# Designing an antibody Fv against CutA1

The target is CutA1, a divalent ion tolerance protein from Comamonadaceae.

Target sequence: MPAGADTPNLCVVTTTVGSAQDARRLAQAAVHARLAACVQVETITSHFRWEGAVQEEAEWRLTCKTAPRAAEALLALLDEQHPYALPEMVVQRLQASPAYGQWVDGEVAP

Starting Fv, numbered sequentially along each chain: VH: EVQLQQSGAELVKPGASVKLSCTSSGFTSTNSVMQWVKQRPEEGLEWIGRINIANRVTKYDPKFQGKATITVDTSSNTAYLQLNSLTSEDTALYYCTRLLDIHTMKLDYWGQGTLVTVSA VL: DIQMTQSPASLSASVGETVTITCRASGNIGSSLSWFQQKQGKSPQLLVYSVSRLADGVPSRFSGSGSGTQYSLKINSLQPEDFGTYYCQHGTSSTGTFGGGTKLEIK

Predicted structure:
């Protein structure tokens, strides 16, 4: 069995921000730096407790597609520029289709 | 109700170190960040750094790297600022703040400030 | 690193006037901009965060605006309690750079 058959060839980093402006800024920063091959932005509604009450707030979710070797650097960029002091930073290590994984690897800086 | 109580004024000699404390009351969540801010007499605010209470990760302004160390004791709800190798430029009022800043919501609390005077 | 330049450094105005304080960032900071008020002898208090969101309990005569590198705090119909020093701050998860401050004095 090839050692890479079950080895993740994709990392997905997920974070959220409170405005379309910030979502665009972070997405462009990540792609421009070649730390993400693609960043997808979605409008979402977040439900959470805040000071004893449940809140409902609009947010923008960024789903960043990158190579496993760049995930740490991508997290650092997002953390440095994130508008929240306590940002959501979720990392998933995944297997993508081989063609997509190769495209992602080729677009991310060496 | 959340309150931040800072330790009392300090008079210290050049070259010494000092450790300031900031105790939160009325606060039970670990989902916050403690920060320290410097204000020299008749001057503006300077951000020193922060510590995430839950995971103890610290971030510092480059100007304070090596000068300041921020720690927290969660059992006593107390954050600390240690300042090393004190000089007259370290004479200032030092504020602690507690910041909740997540999911578009922001709320901060400020302590009363601790005056540190560095004199020969 | 982002630098914040705040203007004017000081401003005199009368009760009832409208004033605007500006803050310029050395690079694009998006919505990572807050405004604080510090009254003489008191700790700073958050007024506005995320450019234009009012902190809890802040009167609607305060408003923030801006994008990119240019930001403003506007105070309509000044009240006696509005005099003090105002600071902008660029804050991220890793930084918290303040502007130099604007002292607002009663005329």
């Amino acid at each position: 069995m090839p050692a890479g058959a079950d080895t993740p060839n994709l990392c997905v980093v997920t974070t959220t921000v409170g405005s379309a402006q910030d979502a665009r800024r972070l997405a462009q920063a990540a792609v421009h730096a070649r730390l993400a091959a693609c960043v997808q932005v979605e409008t979402i509604t977040s439900h959470f407790r805040w000071e004893g009450a449940v809140q409902e707030e609009a947010e923008w979710r960024l789903t960043c597609k990158t190579a496993p070797r760049a995930a740490e650097a991508l997290l650092a960029l997002l953390d440095e520029q994130h508008p929240y002091a306590l940002p959501e930073m979720v990392v998933q290590r995944l297997q993508a289709s081989p063609a997509y994984g190769q495209w992602v690897d080729g677009e991310v800086a060496p | 109700e959340v309150q931040l109580q800072q330790s009392g004024a300090e008079l210290v000699k050049p070259g010494a170190s000092v450790k300031l404390s900031c105790t939160s009351s009325g606060f039970t969540s670990t989902n916050s960040v403690m920060q320290w801010v410097k204000q020299r007499p008749e001057e503006g605010l300077e951000w020193i750094g922060r510590i995430n209470i839950a995971n103890r990760v610290t971030k510092y302004d480059p100007k304070f790297q090596g000068k300041a160390t921020i720690t927290v004791d969660t059992s006593s709800n107390t954050a600390y600022l240690q300042l090393n190798s004190l000089t007259s430029e370290d004479t200032a009022l030092y504020y602690c703040t507690r910041l909740l800043d997540i999911h578009t919501m922001k709320l901060d609390y400020w302590g009363q400030g601790t005056l540190v005077t560095v004199s020969a | 690193d982002i630098q914040m330049t705040q203007s004017p450094a000081s401003l005199s105005a009368s009760v009832g006037e409208t004033v605007t304080i500006t803050c310029r960032a050395s690079g694009n900071i998006g919505s990572s901009l807050s405004w604080f008020q510090q009254k003489q002898g008191k700790s700073p208090q958050l007024l506005v965060y995320s450019v234009s969101r009012l902190a809890d309990g802040v009167p609607s005569r305060f408003s923030g605006s801006g994008s990119g590198t240019q930001y403003s705090l506007k105070i309509n119909s000044l009240q006696p309690e509005d005099f003090g020093t105002y600071y902008c701050q660029h804050g991220t998860s890793s930084t918290g750079t303040f502007g130099g401050g604007t002292k607002l004095e009663i005329k």

All structures and effects on binding described here are computed predictions, not laboratory measurements.

1. Heavy-chain D101K replaces a CDR-H3 aspartate that lies against target Y84 and A85 and hydrogen-bonds to the backbone of A85 and L86. With D101K introduced, predicted affinity falls sharply, and the starting design remains the running best. The variant cannot be placed reliably on the target. A long, positive side chain may fit poorly so close to the target's backbone.

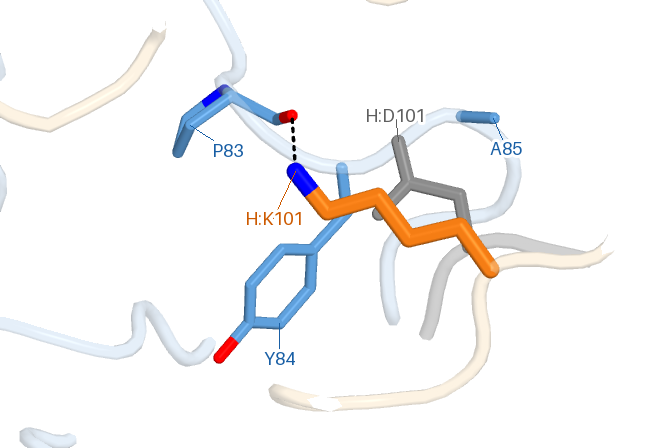
Heavy-chain D101K beside target P83, Y84 and A85, with the old side chain gray, the new one orange and the target's residues blue. Each close-up shows one of several predicted models, with close polar atoms joined by dashes; a bond that most other predictions lack is treated as absent in the text.

2. Light-chain R53E reverses a CDR-L2 charge that forms a salt bridge with target E57. Edited this way, the binder is expected to bind about as strongly, and the running best stands. The glutamate finds no lasting partner, while in the heavy chain I102 takes over a backbone bond to target A85 from D101. The salt bridge seems dispensable, perhaps because the interface readjusts.

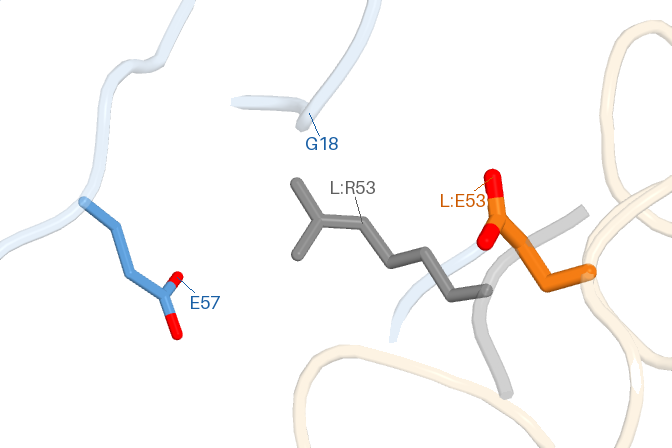
Light-chain R53E with target G18 and E57.

3. Light-chain I29Q changes a CDR-L1 residue that only grazes target D22 and R25. Taken on its own, it appears neutral for predicted binding and is not retained. The glutamine's backbone hydrogen-bonds to target R25, but this peripheral bond apparently adds little.

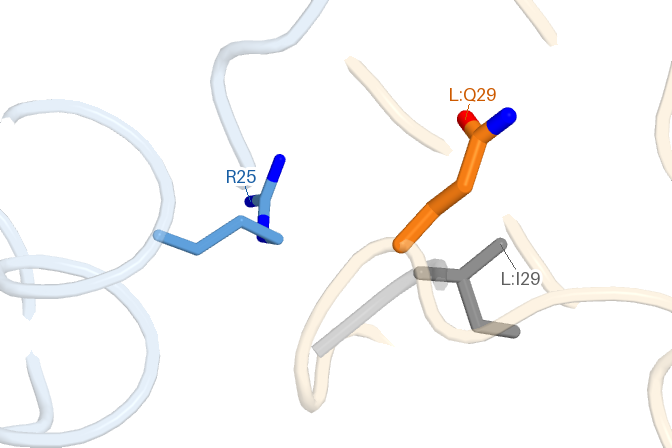
Light-chain I29Q with target R25.

4. This variant combines heavy-chain L100K+D101G with light-chain R53F. The original residues respectively pack against target W50, grip the Y84–L86 loop and pair with E57. The variant loses predicted affinity and is dropped. No dependable binding geometry emerges, and blame cannot be apportioned. Since light-chain R53 has already proved replaceable, the CDR-H3 substitutions are the likelier cause.

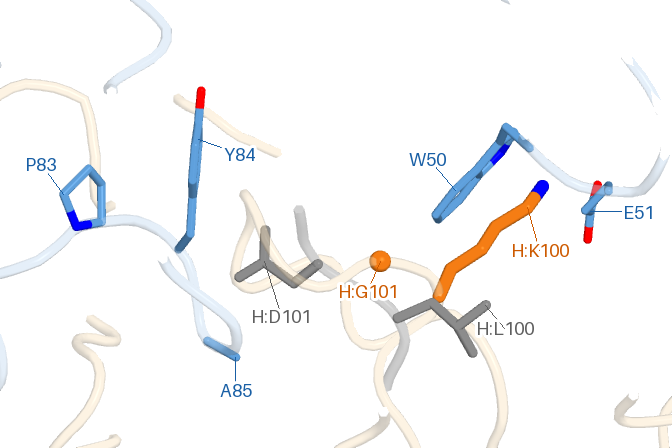
Heavy-chain L100K+D101G, laid onto the earlier design's pose, with target W50, E51, P83, Y84 and A85.

5. Light-chain S31V+S32Q+S93T replaces three serines. S31 hydrogen-bonds to target D22, and S32 brushes target D22, R25 and P83. In CDR-L3, S93 bonds to the backbone of target D79 and H82 and rests against A85. With these substitutions, predicted affinity drops steeply, so none is kept. The complex cannot be modelled with confidence. Added bulk or the lost S31 hydroxyl could be responsible, but the effects are inseparable.

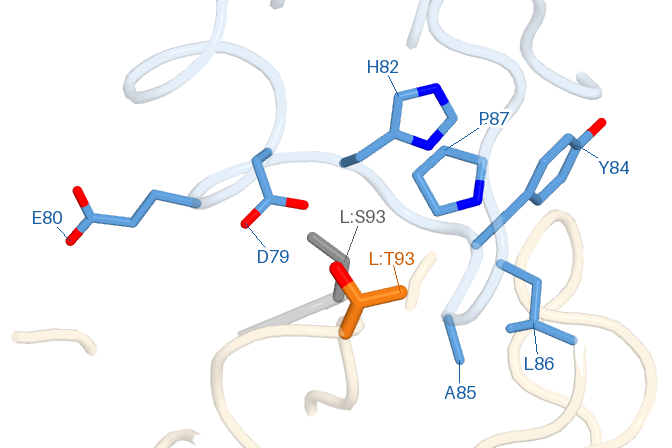
Light-chain S93T, laid onto the earlier design's pose, with target D79, E80, H82, Y84, A85, L86 and P87.

6. Heavy-chain N52W+H103N comes with light-chain S94T. N52 has only a glancing contact with target L86, H103 packs against target F48 and hydrogen-bonds to E59, and S94 contacts target E80. So edited, the binder is expected to bind less strongly, and the running best is unchanged. Its position on the target is uncertain. Losing a histidine ring that offers both packing and hydrogen bonding is one possible cause among the three substitutions.

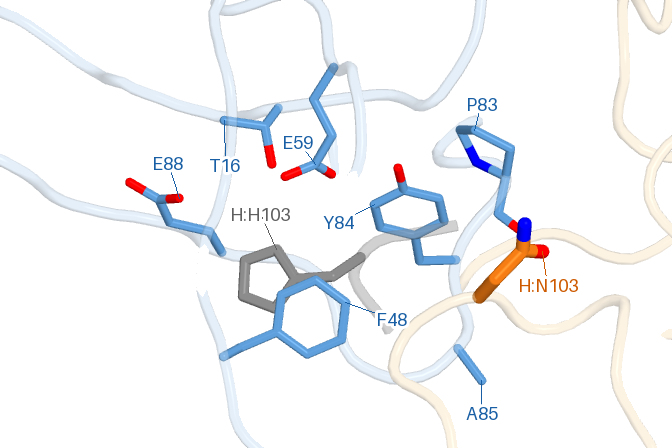
Heavy-chain H103N, laid onto the earlier design's pose, with target T16, F48, E59, P83, Y84, A85 and E88.

7. Heavy-chain M105K+L107V comes with light-chain G96A. M105 lies across target F48, W50 and E57, L107 touches target W50 and E51, and G96 has no regular contact. Taken together, they appear to favor predicted binding, and the variant becomes the running best. K105 keeps the methionine's contacts, reaches target Q55 and forms a salt bridge with E57. V107 retains only W50, and A96 still has no steady partner. Lysine plausibly suits an aromatic patch with an acidic rim, offering a hydrocarbon stem and a positive tip, though no substitution can be credited alone.

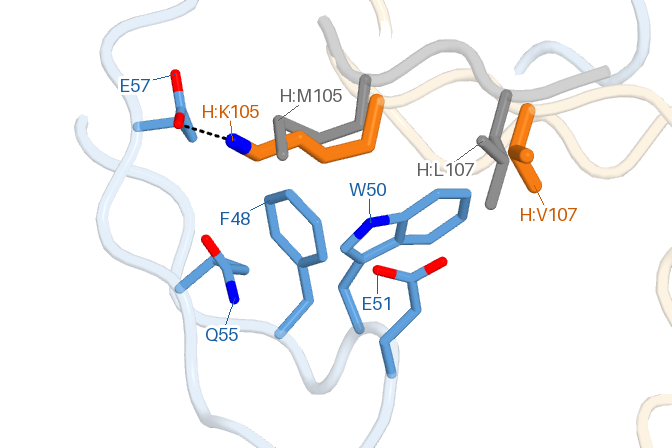
Heavy-chain M105K+L107V with target F48, W50, E51, Q55 and E57.

8. Heavy-chain T104N replaces a threonine that hydrogen-bonds to target E57 and leans on E59. The T104N variant gains predicted affinity and is carried forward. The asparagine packs against target G18 and Y84, with a backbone hydrogen bond to Y84. Heavy-chain Y109 gains a bond to target E51, while the salt bridge from heavy-chain K105 and a bond from light-chain S31 to target D22 disappear. The unbranched base of asparagine may let the loop settle more comfortably.

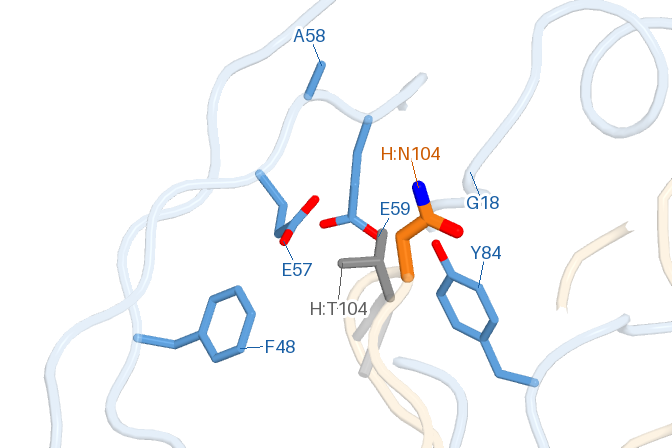
Heavy-chain T104N with target G18, F48, E57, A58, E59 and Y84.

9. Heavy-chain I102F changes a residue that packs against target W50 and L86. With I102F introduced, predicted affinity rises, giving a new running best. The phenylalanine keeps both contacts and adds target F48. Heavy-chain N104 also gains a hydrogen bond to the backbone of target A58, although heavy-chain D101 loses one to A85. The broad ring probably covers this hydrophobic patch more fully than isoleucine can.

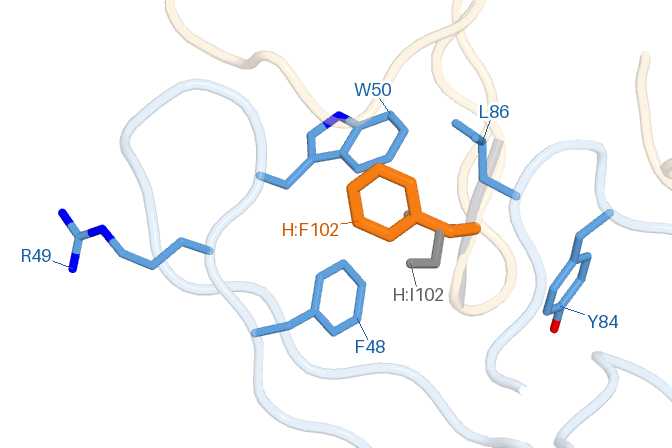
Heavy-chain I102F with target F48, R49, W50, Y84 and L86.

10. Heavy-chain R50Y+F102L comes with light-chain S31D. R50 skims target A85, F102 spans target F48, W50 and L86, and S31 now hydrogen-bonds to target S19, Q21 and D22. This binder is expected to bind far less strongly and is discarded. Y50 remains marginal, L102 reaches only target L86, and D31 keeps its hydrogen bonds but puts a negative charge beside target D22. Lost aromatic packing and charge repulsion may both contribute.

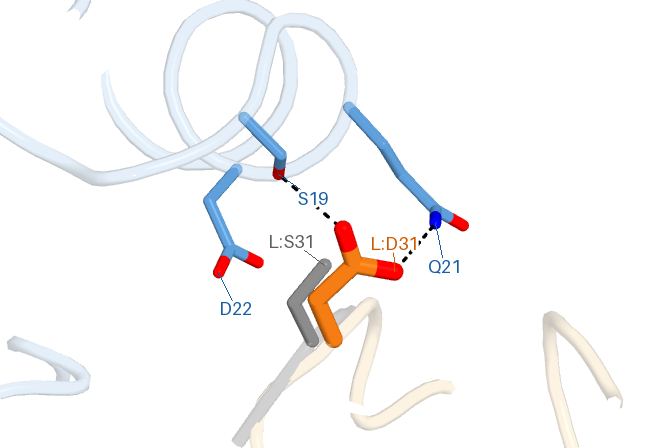
Light-chain S31D with target S19, Q21 and D22.

11. Heavy-chain F102A removes the ring that touches target F48, W50 and L86. Taken on its own, it appears to disfavor predicted binding, so phenylalanine stays. Alanine contacts only target L86, and the bond from heavy-chain N104 to target A58 is lost. This supports the inference that position 102 contributes by reaching the target's two aromatic residues.

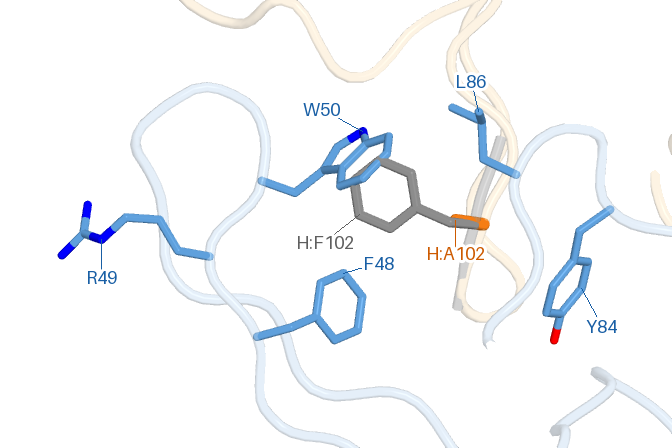
Heavy-chain F102A with target F48, R49, W50, Y84 and L86.

12. Heavy-chain D101Y replaces the aspartate that sits against target Y84 and A85 and bonds to the backbone of A85 and L86. The variant loses a great deal of predicted affinity and is set aside. Tyrosine makes backbone bonds to both and adds packing with target P83. Elsewhere, heavy-chain V33, K59 and L100 lose contacts with target L86, D79 and E51, respectively. Accommodating the ring may disturb the wider interface.

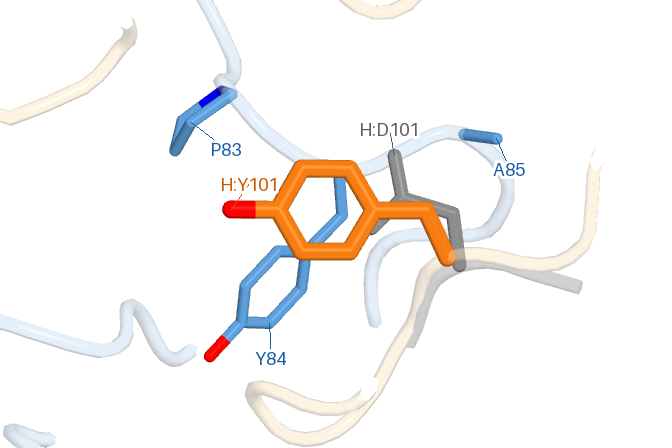
Heavy-chain D101Y with target P83, Y84 and A85.

13. Light-chain S31H replaces the serine that hydrogen-bonds to target S19 and Q21 and, through its backbone, to D22. With S31H introduced, predicted affinity holds steady, and the running best keeps serine. Histidine packs against target S19 and Q21 and preserves bonds to Q21 and D22. This site seems to have room for a larger polar residue without rewarding it.

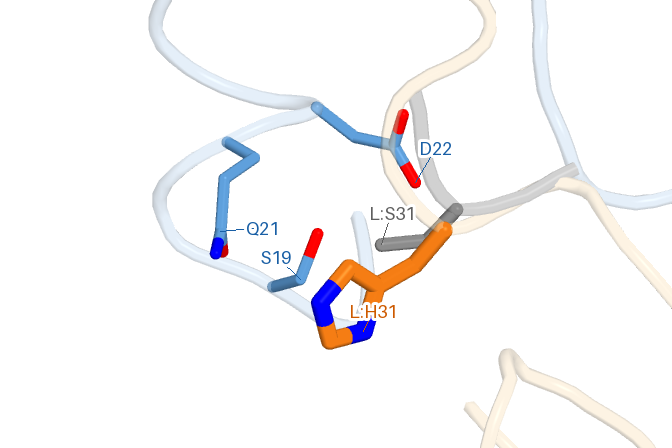
Light-chain S31H with target S19, Q21 and D22.

14. Heavy-chain L100Y changes a leucine resting against target W50 and E51. Edited this way, the binder is expected to bind much less strongly, so leucine is retained. Tyrosine only brushes target W50 and L86, and heavy-chain K105 loses its packing with target Q55 and E57. The larger, rigid ring probably cannot occupy the leucine's place and shifts the loop.

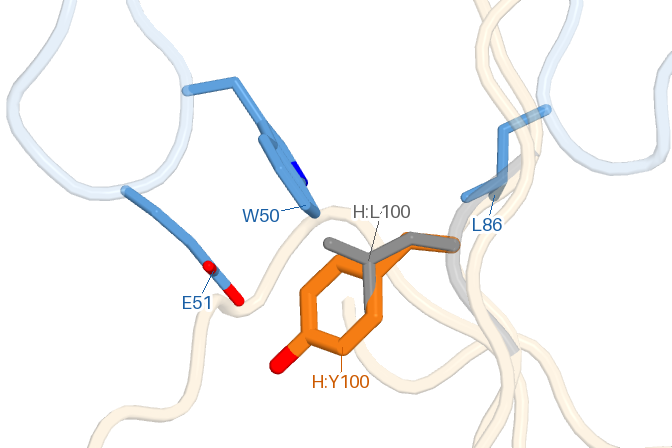
Heavy-chain L100Y with target W50, E51 and L86.

15. Heavy-chain D101S shortens the residue that packs against target Y84 and A85 and bonds to the adjoining backbone. Taken on its own, it appears to disfavor predicted binding and is not adopted. Serine hydrogen-bonds to the backbone of target A85 and L86 but no longer packs against Y84, and heavy-chain N104 loses its bond to target A58. Since lysine and tyrosine also fare worse, aspartate's particular size and charge seem to matter beyond the backbone bonds.

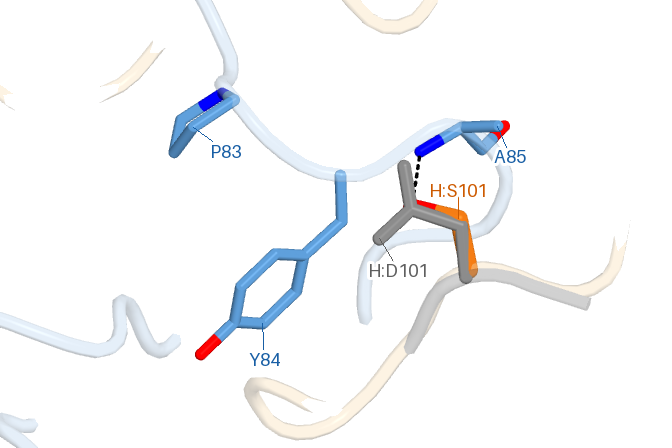
Heavy-chain D101S with target P83, Y84 and A85.

16. Heavy-chain L99I alters a CDR-H3 residue in only faint contact with target A85 and L86. The L99I variant loses predicted affinity, leaving the running best in place. Isoleucine is equally peripheral, so its own contacts do not explain the result. Heavy-chain D101 gains a backbone bond to target A85 while N104 loses its bond to target A58, suggesting that branching near the backbone reshapes the loop.

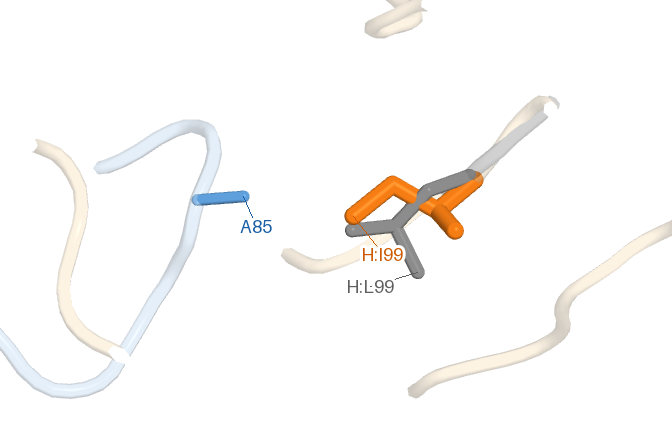
Heavy-chain L99I with target A85.

17. Light-chain G91S adds a side chain at a CDR-L3 position that just grazes target H82 and P83. With G91S introduced, predicted affinity is about the same, and the substitution is not kept. Serine is no more engaged than glycine, and light-chain S94 loses a hydrogen bond to target D79. There seems to be space here but little to gain.

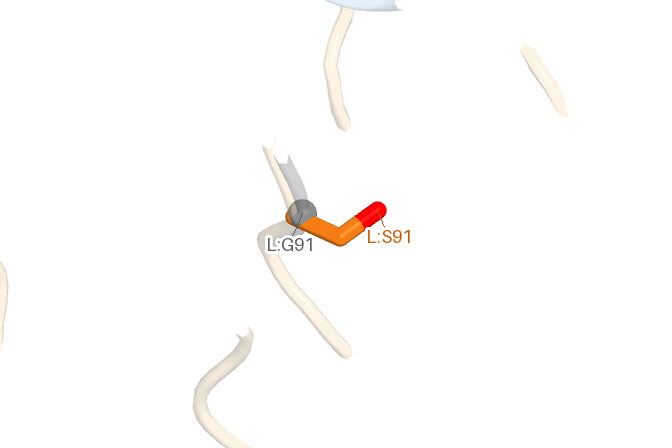
Close-up of light-chain G91S.

The best design overall is variant 9, which carries heavy-chain I102F+T104N+M105K+L107V and light-chain G96A. It is predicted to bind far better than the starting design, with a confidently modelled interface.

Final sequence: VH: EVQLQQSGAELVKPGASVKLSCTSSGFTSTNSVMQWVKQRPEEGLEWIGRINIANRVTKYDPKFQGKATITVDTSSNTAYLQLNSLTSEDTALYYCTRLLDFHNKKVDYWGQGTLVTVSA VL: DIQMTQSPASLSASVGETVTITCRASGNIGSSLSWFQQKQGKSPQLLVYSVSRLADGVPSRFSGSGSGTQYSLKINSLQPEDFGTYYCQHGTSSTATFGGGTKLEIK

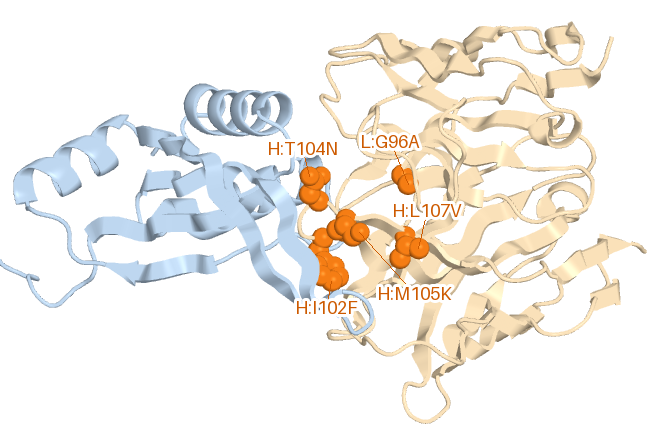
The whole final complex, with the target pale blue, the binder pale orange and side chains that differ from the start as orange spheres.

Against this target, the predictions favor a CDR-H3 that covers target F48, W50 and L86 while hydrogen-bonding to the backbone around Y84–L86. In the heavy chain, they favor leucine at 99 and 100, aspartate at 101, an aromatic phenylalanine at 102 and asparagine at 104. H103, K105 and V107 complete the modelled surface, though none was tested alone.

The light chain supplies polar contacts, with serine or histidine at 31 facing target S19, Q21 and D22, and serines at 93 and 94 meeting target D79. The salt bridge from light-chain R53 appears optional.

The predictions argue against replacing heavy-chain D101, shrinking F102, or putting tyrosine at 100 or isoleucine at 99. Less certainly, they disfavor a negative charge beside target D22. An added contact seems to help only when the surrounding interface can accommodate it.